Minibinder variants against a bacterial plasmid stabilization protein

The binder covers a mostly helical surface of a bacterial plasmid stabilization protein, where leucine, phenylalanine, isoleucine and methionine side chains lie alongside glutamates and asparagines. It is an 83-residue minibinder that meets this surface mainly through its first two helices. All structures and binding outcomes here come from computation, not measurement.

Target sequence: MNNTTHYENVNFLRELAENLPRIMPSDNATRNAELLQRLANEELAQAEYEERVRAKVAIARADSRPGITTEQLRQQLQNRYQALRDDV

Starting binder sequence: SPFNMSEEDRKDRMKVLEITIKSDFLKIAASAKSEEELVERLRSFAKFVEKTFGVSYDKVVAIMGEAAAGANPYLLRVVGRLN

Modelled complex:
Amino acid sequence: MNNTTHYENVNFLRELAENLPRIMPSDNATRNAELLQRLANEELAQAEYEERVRAKVAIARADSRPGITTEQLRQQLQNRYQALRDDV
Amino acid sequence: SPFNMSEEDRKDRMKVLEITIKSDFLKIAASAKSEEELVERLRSFAKFVEKTFGVSYDKVVAIMGEAAAGANPYLLRVVGRLN
């Protein structure tokens, strides 16, 4: 799921949370609105986590120091794997 | 009476959910840059609603279809691609 979809879901949950108590002013509506806000916050946290992961990957790929390209990095990781015991 | 309010509360929650689904359907339709992007985002949205609220995917698509029918025939055709 990409970040645009996550932010759309955040907006949906927040709009629903805002609309629910207006139509159903009850203790259940208030509790459900609070739950919807928590779900929106969890969705936002997932979007922010995925952005951080993408940013780290982009930094690694943009690192053009001599001898390290994306392919060379992939190869280094594979070589480290082969140096470990085969029971991983 | 407090113990009979749960059925009326359930109907009201479904109504709010339907209104919000229709609103967000139209927002997604206005923002997508290609038909393929639109279909993907609507499928993801419908699956999210199903997972979160227990409303079947087919029911969410039907609600989107109601909004599409009130908007234009192209959107109705796009909704037909979600199944």

Each variant is made from the baseline, meaning the best design so far, and compared with it. Replacements are always in the binder.

1. The p.Asp12Lys variant is predicted to show weaker binding than the baseline. Binder Asp12, in helix 1, rests against target Met24. The lysine variant cannot be placed reliably on the target, and the old contact does not explain why. The starting design remains the baseline.

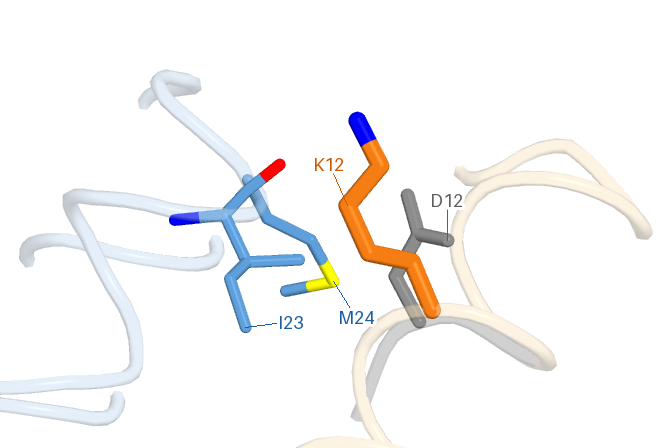
p.Asp12Lys overlaid on the baseline pose, with the old side chain gray, the new one orange, and target Ile23 and Met24 blue. Here and below, any dashes link polar atoms that lie close in one sampled model; the description keeps to bonds found in a majority of the models.

2. With p.Phe48His, predicted binding worsens. Binder Phe48, in helix 2, lies against target Asn9 and Leu13. Histidine keeps a ring but is smaller and more polar, which probably suits the leucine less well. No dependable binding arrangement emerges, and Phe48 stays.

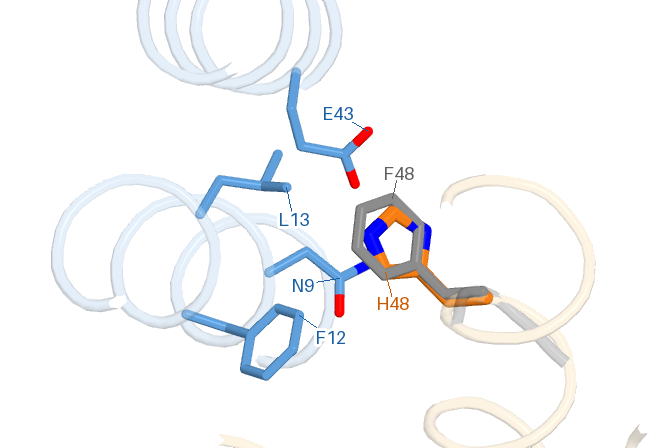
p.Phe48His overlaid on the baseline pose, with target Asn9, Phe12, Leu13 and Glu43.

3. p.Ile21Asn leaves the design a weaker predicted binder. Binder Ile21, in helix 1, touches the ring of target Phe12. The variant's position is uncertain, but a polar amide is likely a poor substitute for hydrocarbon beside that ring. The replacement is dropped.

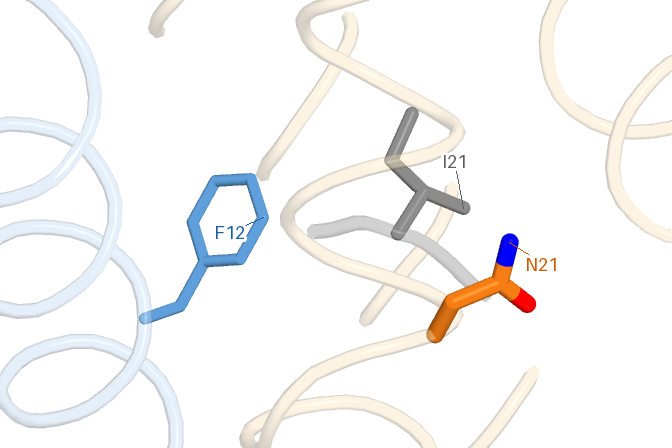
p.Ile21Asn overlaid on the baseline pose, with target Phe12.

4. Modeling suggests that the binder loses affinity upon p.Phe48Leu. No trustworthy complex shows whether leucine keeps the contacts with target Asn9 and Leu13. Since leucine is also nonpolar, the size or flat shape of phenylalanine may matter too. The baseline stands.

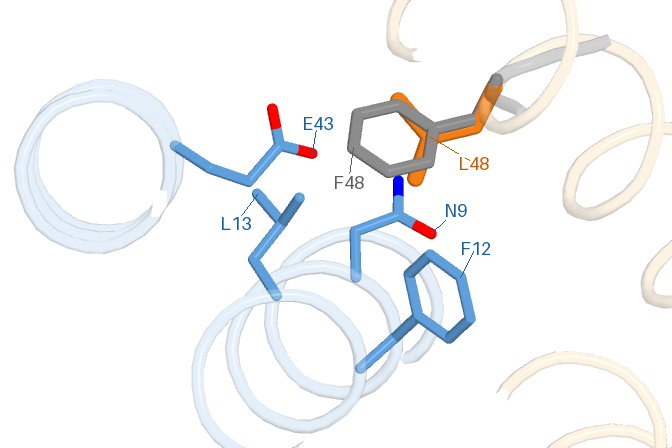
p.Phe48Leu overlaid on the baseline pose, with target Asn9, Phe12, Leu13 and Glu43.

5. With p.Lys27Asn and p.Phe53Ile, predicted binding trails that of the baseline. Binder Lys27, in helix 1, forms a salt bridge with target Glu15, while binder Phe53, in helix 2, sits among target Phe12, Leu13, Leu16 and Leu36. The variant gives up both a charge and a ring and has no reliable placement, so the cost cannot be assigned to either. Neither replacement is kept.

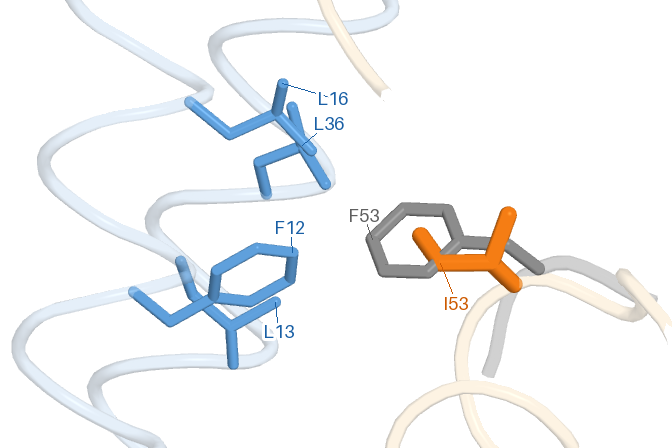
p.Phe53Ile overlaid on the baseline pose, with target Phe12, Leu13, Leu16 and Leu36.

6. The variant with p.Arg41Gln and p.Phe53Val is expected to show weaker binding than the baseline. Binder Arg41, in helix 2, pairs with target Glu8. Neutral glutamine cannot form that salt bridge, and valine has less reach than phenylalanine into the target's nonpolar patch. Either could contribute, but the new contacts are unresolved. Both are discarded.

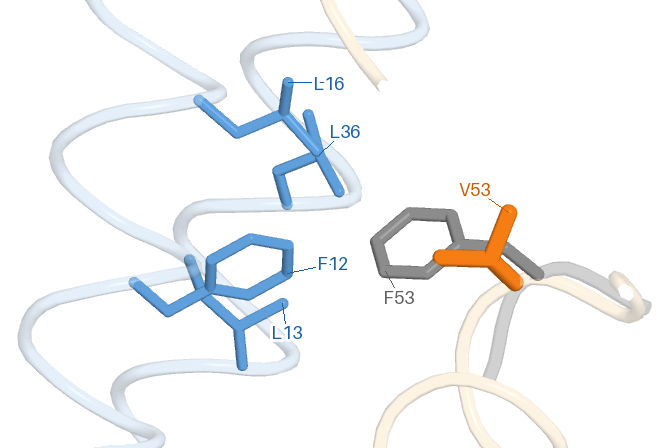
p.Phe53Val overlaid on the baseline pose, with target Phe12, Leu13, Leu16 and Leu36.

7. With p.Asp24Arg, predicted binding improves greatly. Binder Asp24, in helix 1, touches target Phe12 but holds a negative charge near target Glu15. Arginine keeps the Phe12 contact, reaches target Asn11, and forms salt bridges with target Glu8 and Glu15. Turning repulsion into attraction probably explains the gain. Elsewhere, binder Ile19 now meets target Ile23, and binder Phe48 meets target Phe12. This variant becomes the baseline.

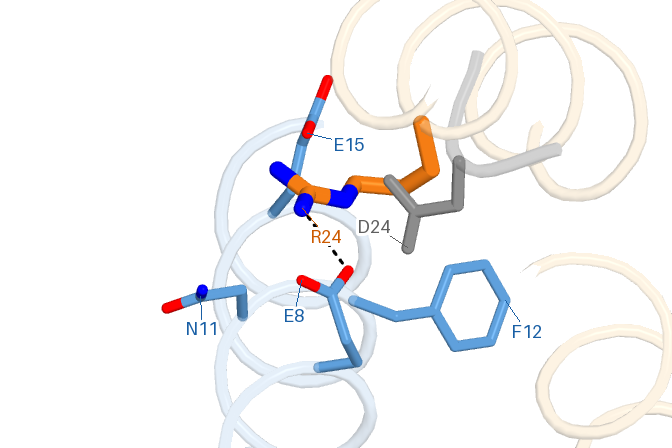
p.Asp24Arg with target Glu8, Asn11, Phe12 and Glu15.

8. p.Phe48Leu, repeated on the new baseline, leaves a much weaker predicted binder. The phenylalanine here spans target Asn9, Phe12 and Leu13, whereas the leucine variant again finds no convincing fit. Better charge pairing on helix 1 apparently does not make this ring dispensable, and it stays.

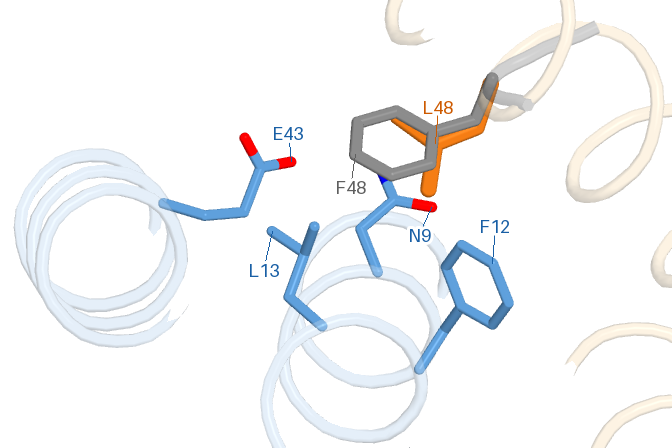
p.Phe48Leu overlaid on the baseline pose, with target Asn9, Phe12, Leu13 and Glu43.

9. Modeling suggests a large loss of affinity upon p.Phe48Ile. The ring's packing against target Asn9, Phe12 and Leu13 gives way to an uncertain complex. Together with histidine and leucine, isoleucine points to a need for a broad, nonpolar aromatic face here. The baseline is unchanged.

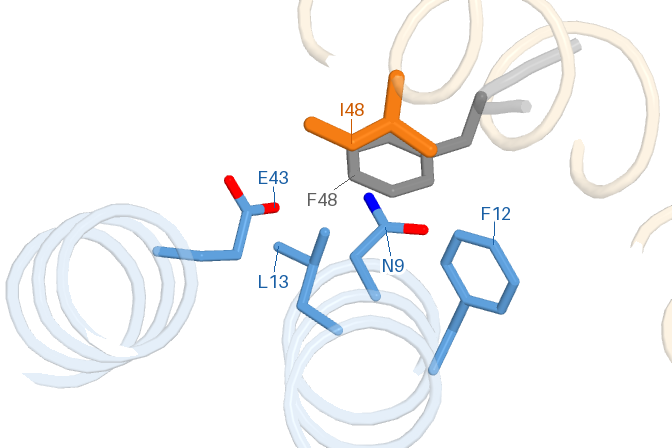
p.Phe48Ile with target Asn9, Phe12, Leu13 and Glu43.

10. With p.Arg24Leu and p.Arg41Glu, computed binding falls far behind the baseline. Both binder arginines pair with target Glu8, and Arg24 also pairs with target Glu15. The variant cannot be positioned with confidence, but removing one positive charge and reversing another plausibly spoils the match to these glutamates. Both arginines are retained.

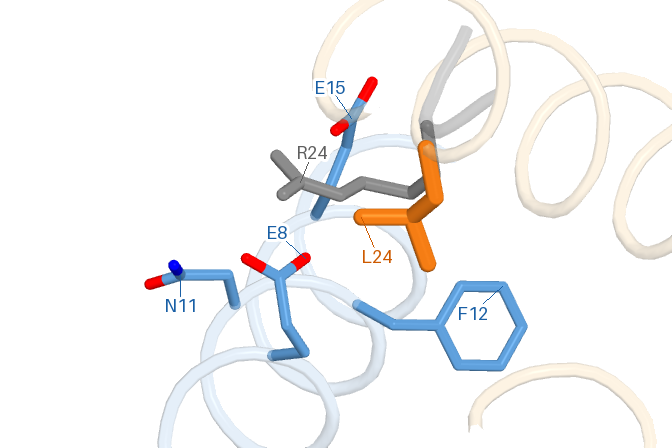
p.Arg24Leu overlaid on the baseline pose, with target Glu8, Asn11, Phe12 and Glu15.

11. The p.Ser23Lys variant is predicted to bind far more weakly than the baseline. Binder Ser23, in helix 1, hydrogen-bonds to target Glu15, and the lysine's contacts are undetermined. Its charge seems suitable, but it may be too long for the site or too close to binder Arg24 and Lys27, which already engage that glutamate. Serine stays.

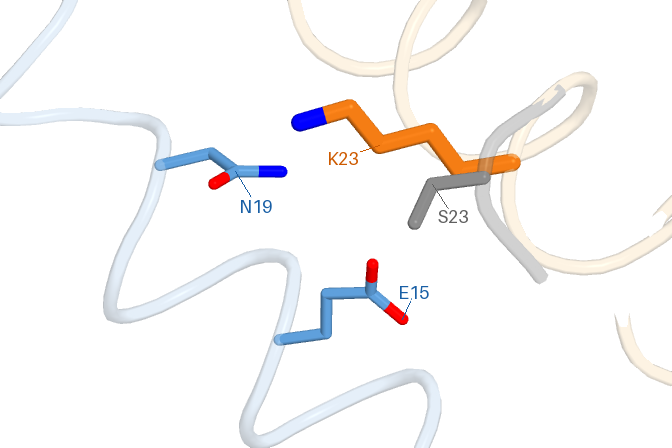
p.Ser23Lys with target Glu15 and Asn19.

12. With p.Arg24Trp and p.Lys27Tyr, predicted binding worsens sharply. Both original side chains form salt bridges with target Glu15, and the arginine also reaches target Glu8. The aromatic pair yields no well-defined complex. Lost charge, added bulk or both may be responsible, and neither replacement is carried forward.

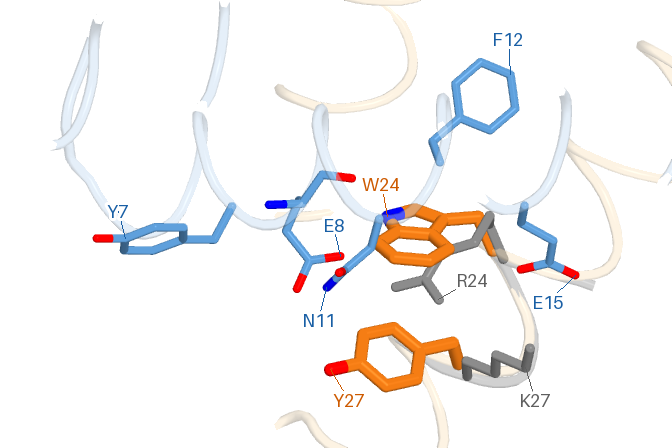
p.Arg24Trp and p.Lys27Tyr overlaid on the baseline pose, with target Tyr7, Glu8, Asn11, Phe12 and Glu15.

13. p.Lys15Gln and p.Arg41Ala leave a far weaker predicted binder. In the baseline, binder Lys15 in helix 1 leans on target Met24, and binder Arg41 pairs with target Glu8. Neither new residue keeps a consistent contact, and binder Ile19 loses touch with target Ile23. The missing salt bridge is a plausible cause, although Arg41 is never replaced alone. The baseline holds.

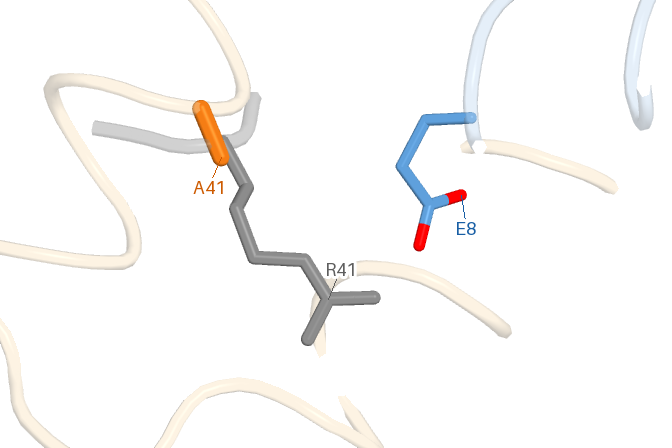
p.Arg41Ala with target Glu8.

14. Modeling suggests that the binder gains affinity upon p.Val16Ala. In helix 1, the valine contacts target Asn19, Leu20, Ile23 and Met24, while alanine touches only Leu20. However, binder Asp9 now meets target Met24 and hydrogen-bonds to target Ser26, and binder Arg13 reaches target Leu20. Binder Phe48 loses its contact with target Phe12. The smaller side chain may let this end of helix 1 settle more comfortably. This variant becomes the baseline.

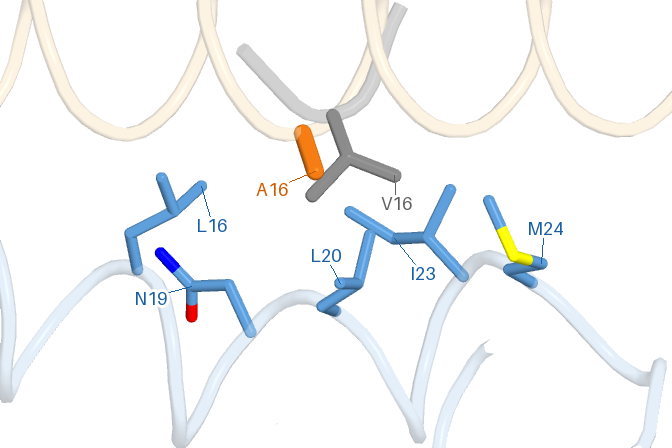
p.Val16Ala with target Leu16, Asn19, Leu20, Ile23 and Met24.

15. Predicted binding by the p.Leu17Arg variant trails the baseline by a wide margin. Binder Leu17, in helix 1, nestles against target Phe12 and Leu16. With arginine there is no credible binding arrangement, probably because burying a charge among these nonpolar groups is costly. Leucine is kept.

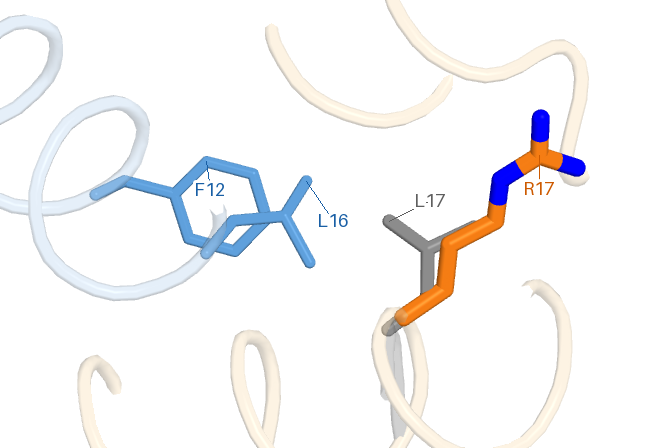
p.Leu17Arg overlaid on the baseline pose, with target Phe12 and Leu16.

16. The p.Asp12Gly variant is expected to bind about as well as the baseline. The aspartate lies against target Ile23 and Met24, whereas glycine only grazes these and target Leu20. The hydrogen bond from binder Asp9 to target Ser26 also disappears. The side chain at position 12 seems to add little, though the earlier lysine result suggests that not every substitute fits. The replacement is not adopted.

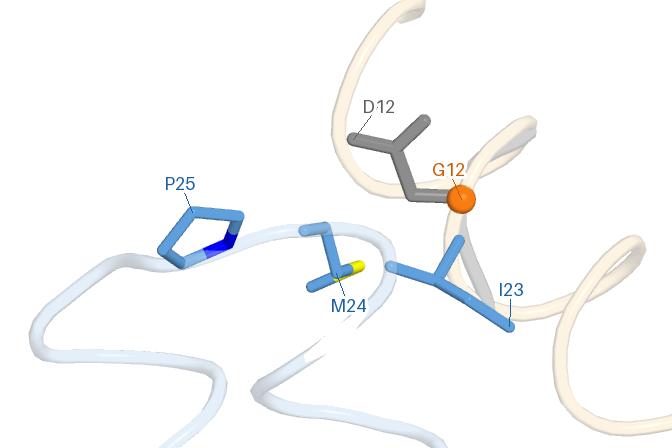
p.Asp12Gly with target Ile23, Met24 and Pro25.

17. With p.Ile28Lys and p.Phe53Val, predicted binding holds roughly steady. Binder Ile28, in helix 1, only brushes target Glu8, but lysine forms a salt bridge with it. At position 53, valine loses target Phe12 and Leu13 and hardly reaches Leu16 and Leu36. Binder Ala16 gains contact with target Asn19 and Ile23, and target Phe12 regains binder Phe48 but loses binder Ile21. Binder Asp9 loses its hydrogen bond to target Ser26. The new salt bridge may offset the lost packing, but the effects cannot be separated. Neither replacement is kept.

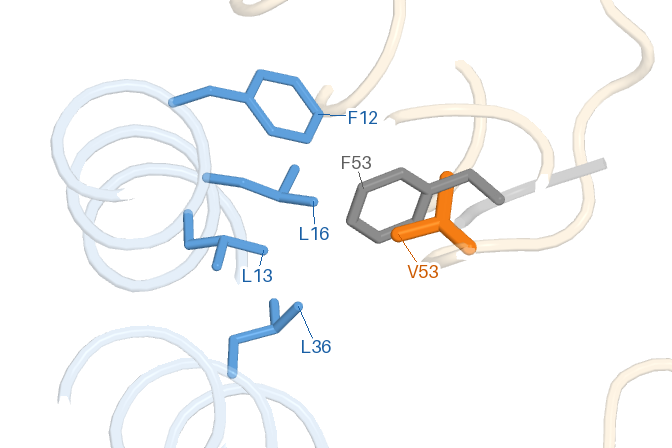
p.Phe53Val with target Phe12, Leu13, Leu16 and Leu36.

18. p.Arg13Phe and p.Phe45Leu leave a stronger predicted binder. In helix 1, binder Arg13 touches target Leu20, while phenylalanine covers both Leu20 and Met24, a nonpolar surface that probably favors an uncharged ring. In helix 2, binder Leu45 preserves the contact with target Phe12. Binder Phe3, in a loop, gains target Leu36 and Leu39, binder Ala16 gains target Ile23, and binder Arg24 loses target Asn11. Neither replacement can be credited alone, and both are carried forward.

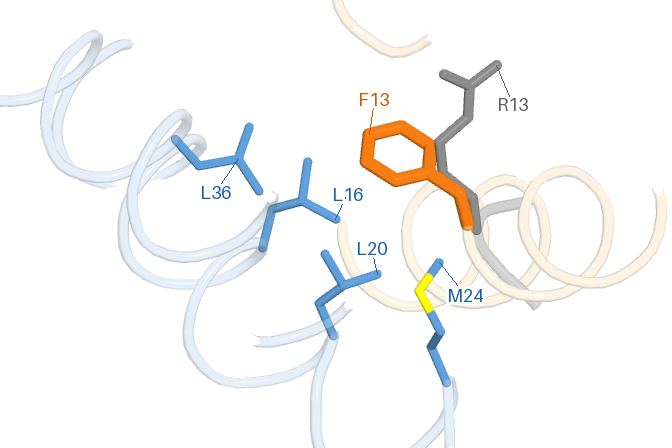
p.Arg13Phe with target Leu16, Leu20, Met24 and Leu36.

The best design overall is variant 18, which carries p.Arg13Phe, p.Val16Ala, p.Asp24Arg and p.Phe45Leu. Its interface is modeled with confidence, and its predicted binding far surpasses that of the starting design.

Final binder sequence: SPFNMSEEDRKDFMKALEITIKSRFLKIAASAKSEEELVERLRSLAKFVEKTFGVSYDKVVAIMGEAAAGANPYLLRVVGRLN

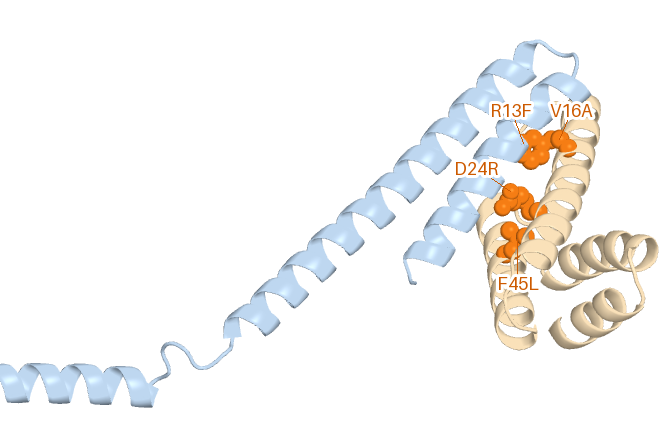
The whole final complex, with the target pale blue, the binder pale orange, and side chains that differ from the start as orange spheres.

Against this target, the predictions favor a nonpolar core with well-placed positive charge beside it. Binder Leu17, Thr20, Ile21, Leu45, Val49 and Phe53 surround target Phe12, while binder Phe48 covers target Asn9 and Leu13. Binder positions 17 and 21 favor nonpolar side chains, and position 48 favors phenylalanine over every alternative tried. Smaller nonpolar residues at 45 and 53 can be tolerated, though this is seen only alongside another replacement. Near target Leu20, Ile23 and Met24, the preferred binder has a small residue at 16 and, together with Leu45, phenylalanine at 13.

For the target's glutamates, the clearest preference is arginine at binder position 24. In the final model, binder Arg24 and Lys27 form salt bridges with target Glu15, binder Ser23 hydrogen-bonds to it, and binder Arg41 pairs with target Glu8. The predictions argue against acidic residues facing these glutamates, stripping away their basic partners, placing polar or charged groups in the core, and putting lysine at binder position 12 or 23.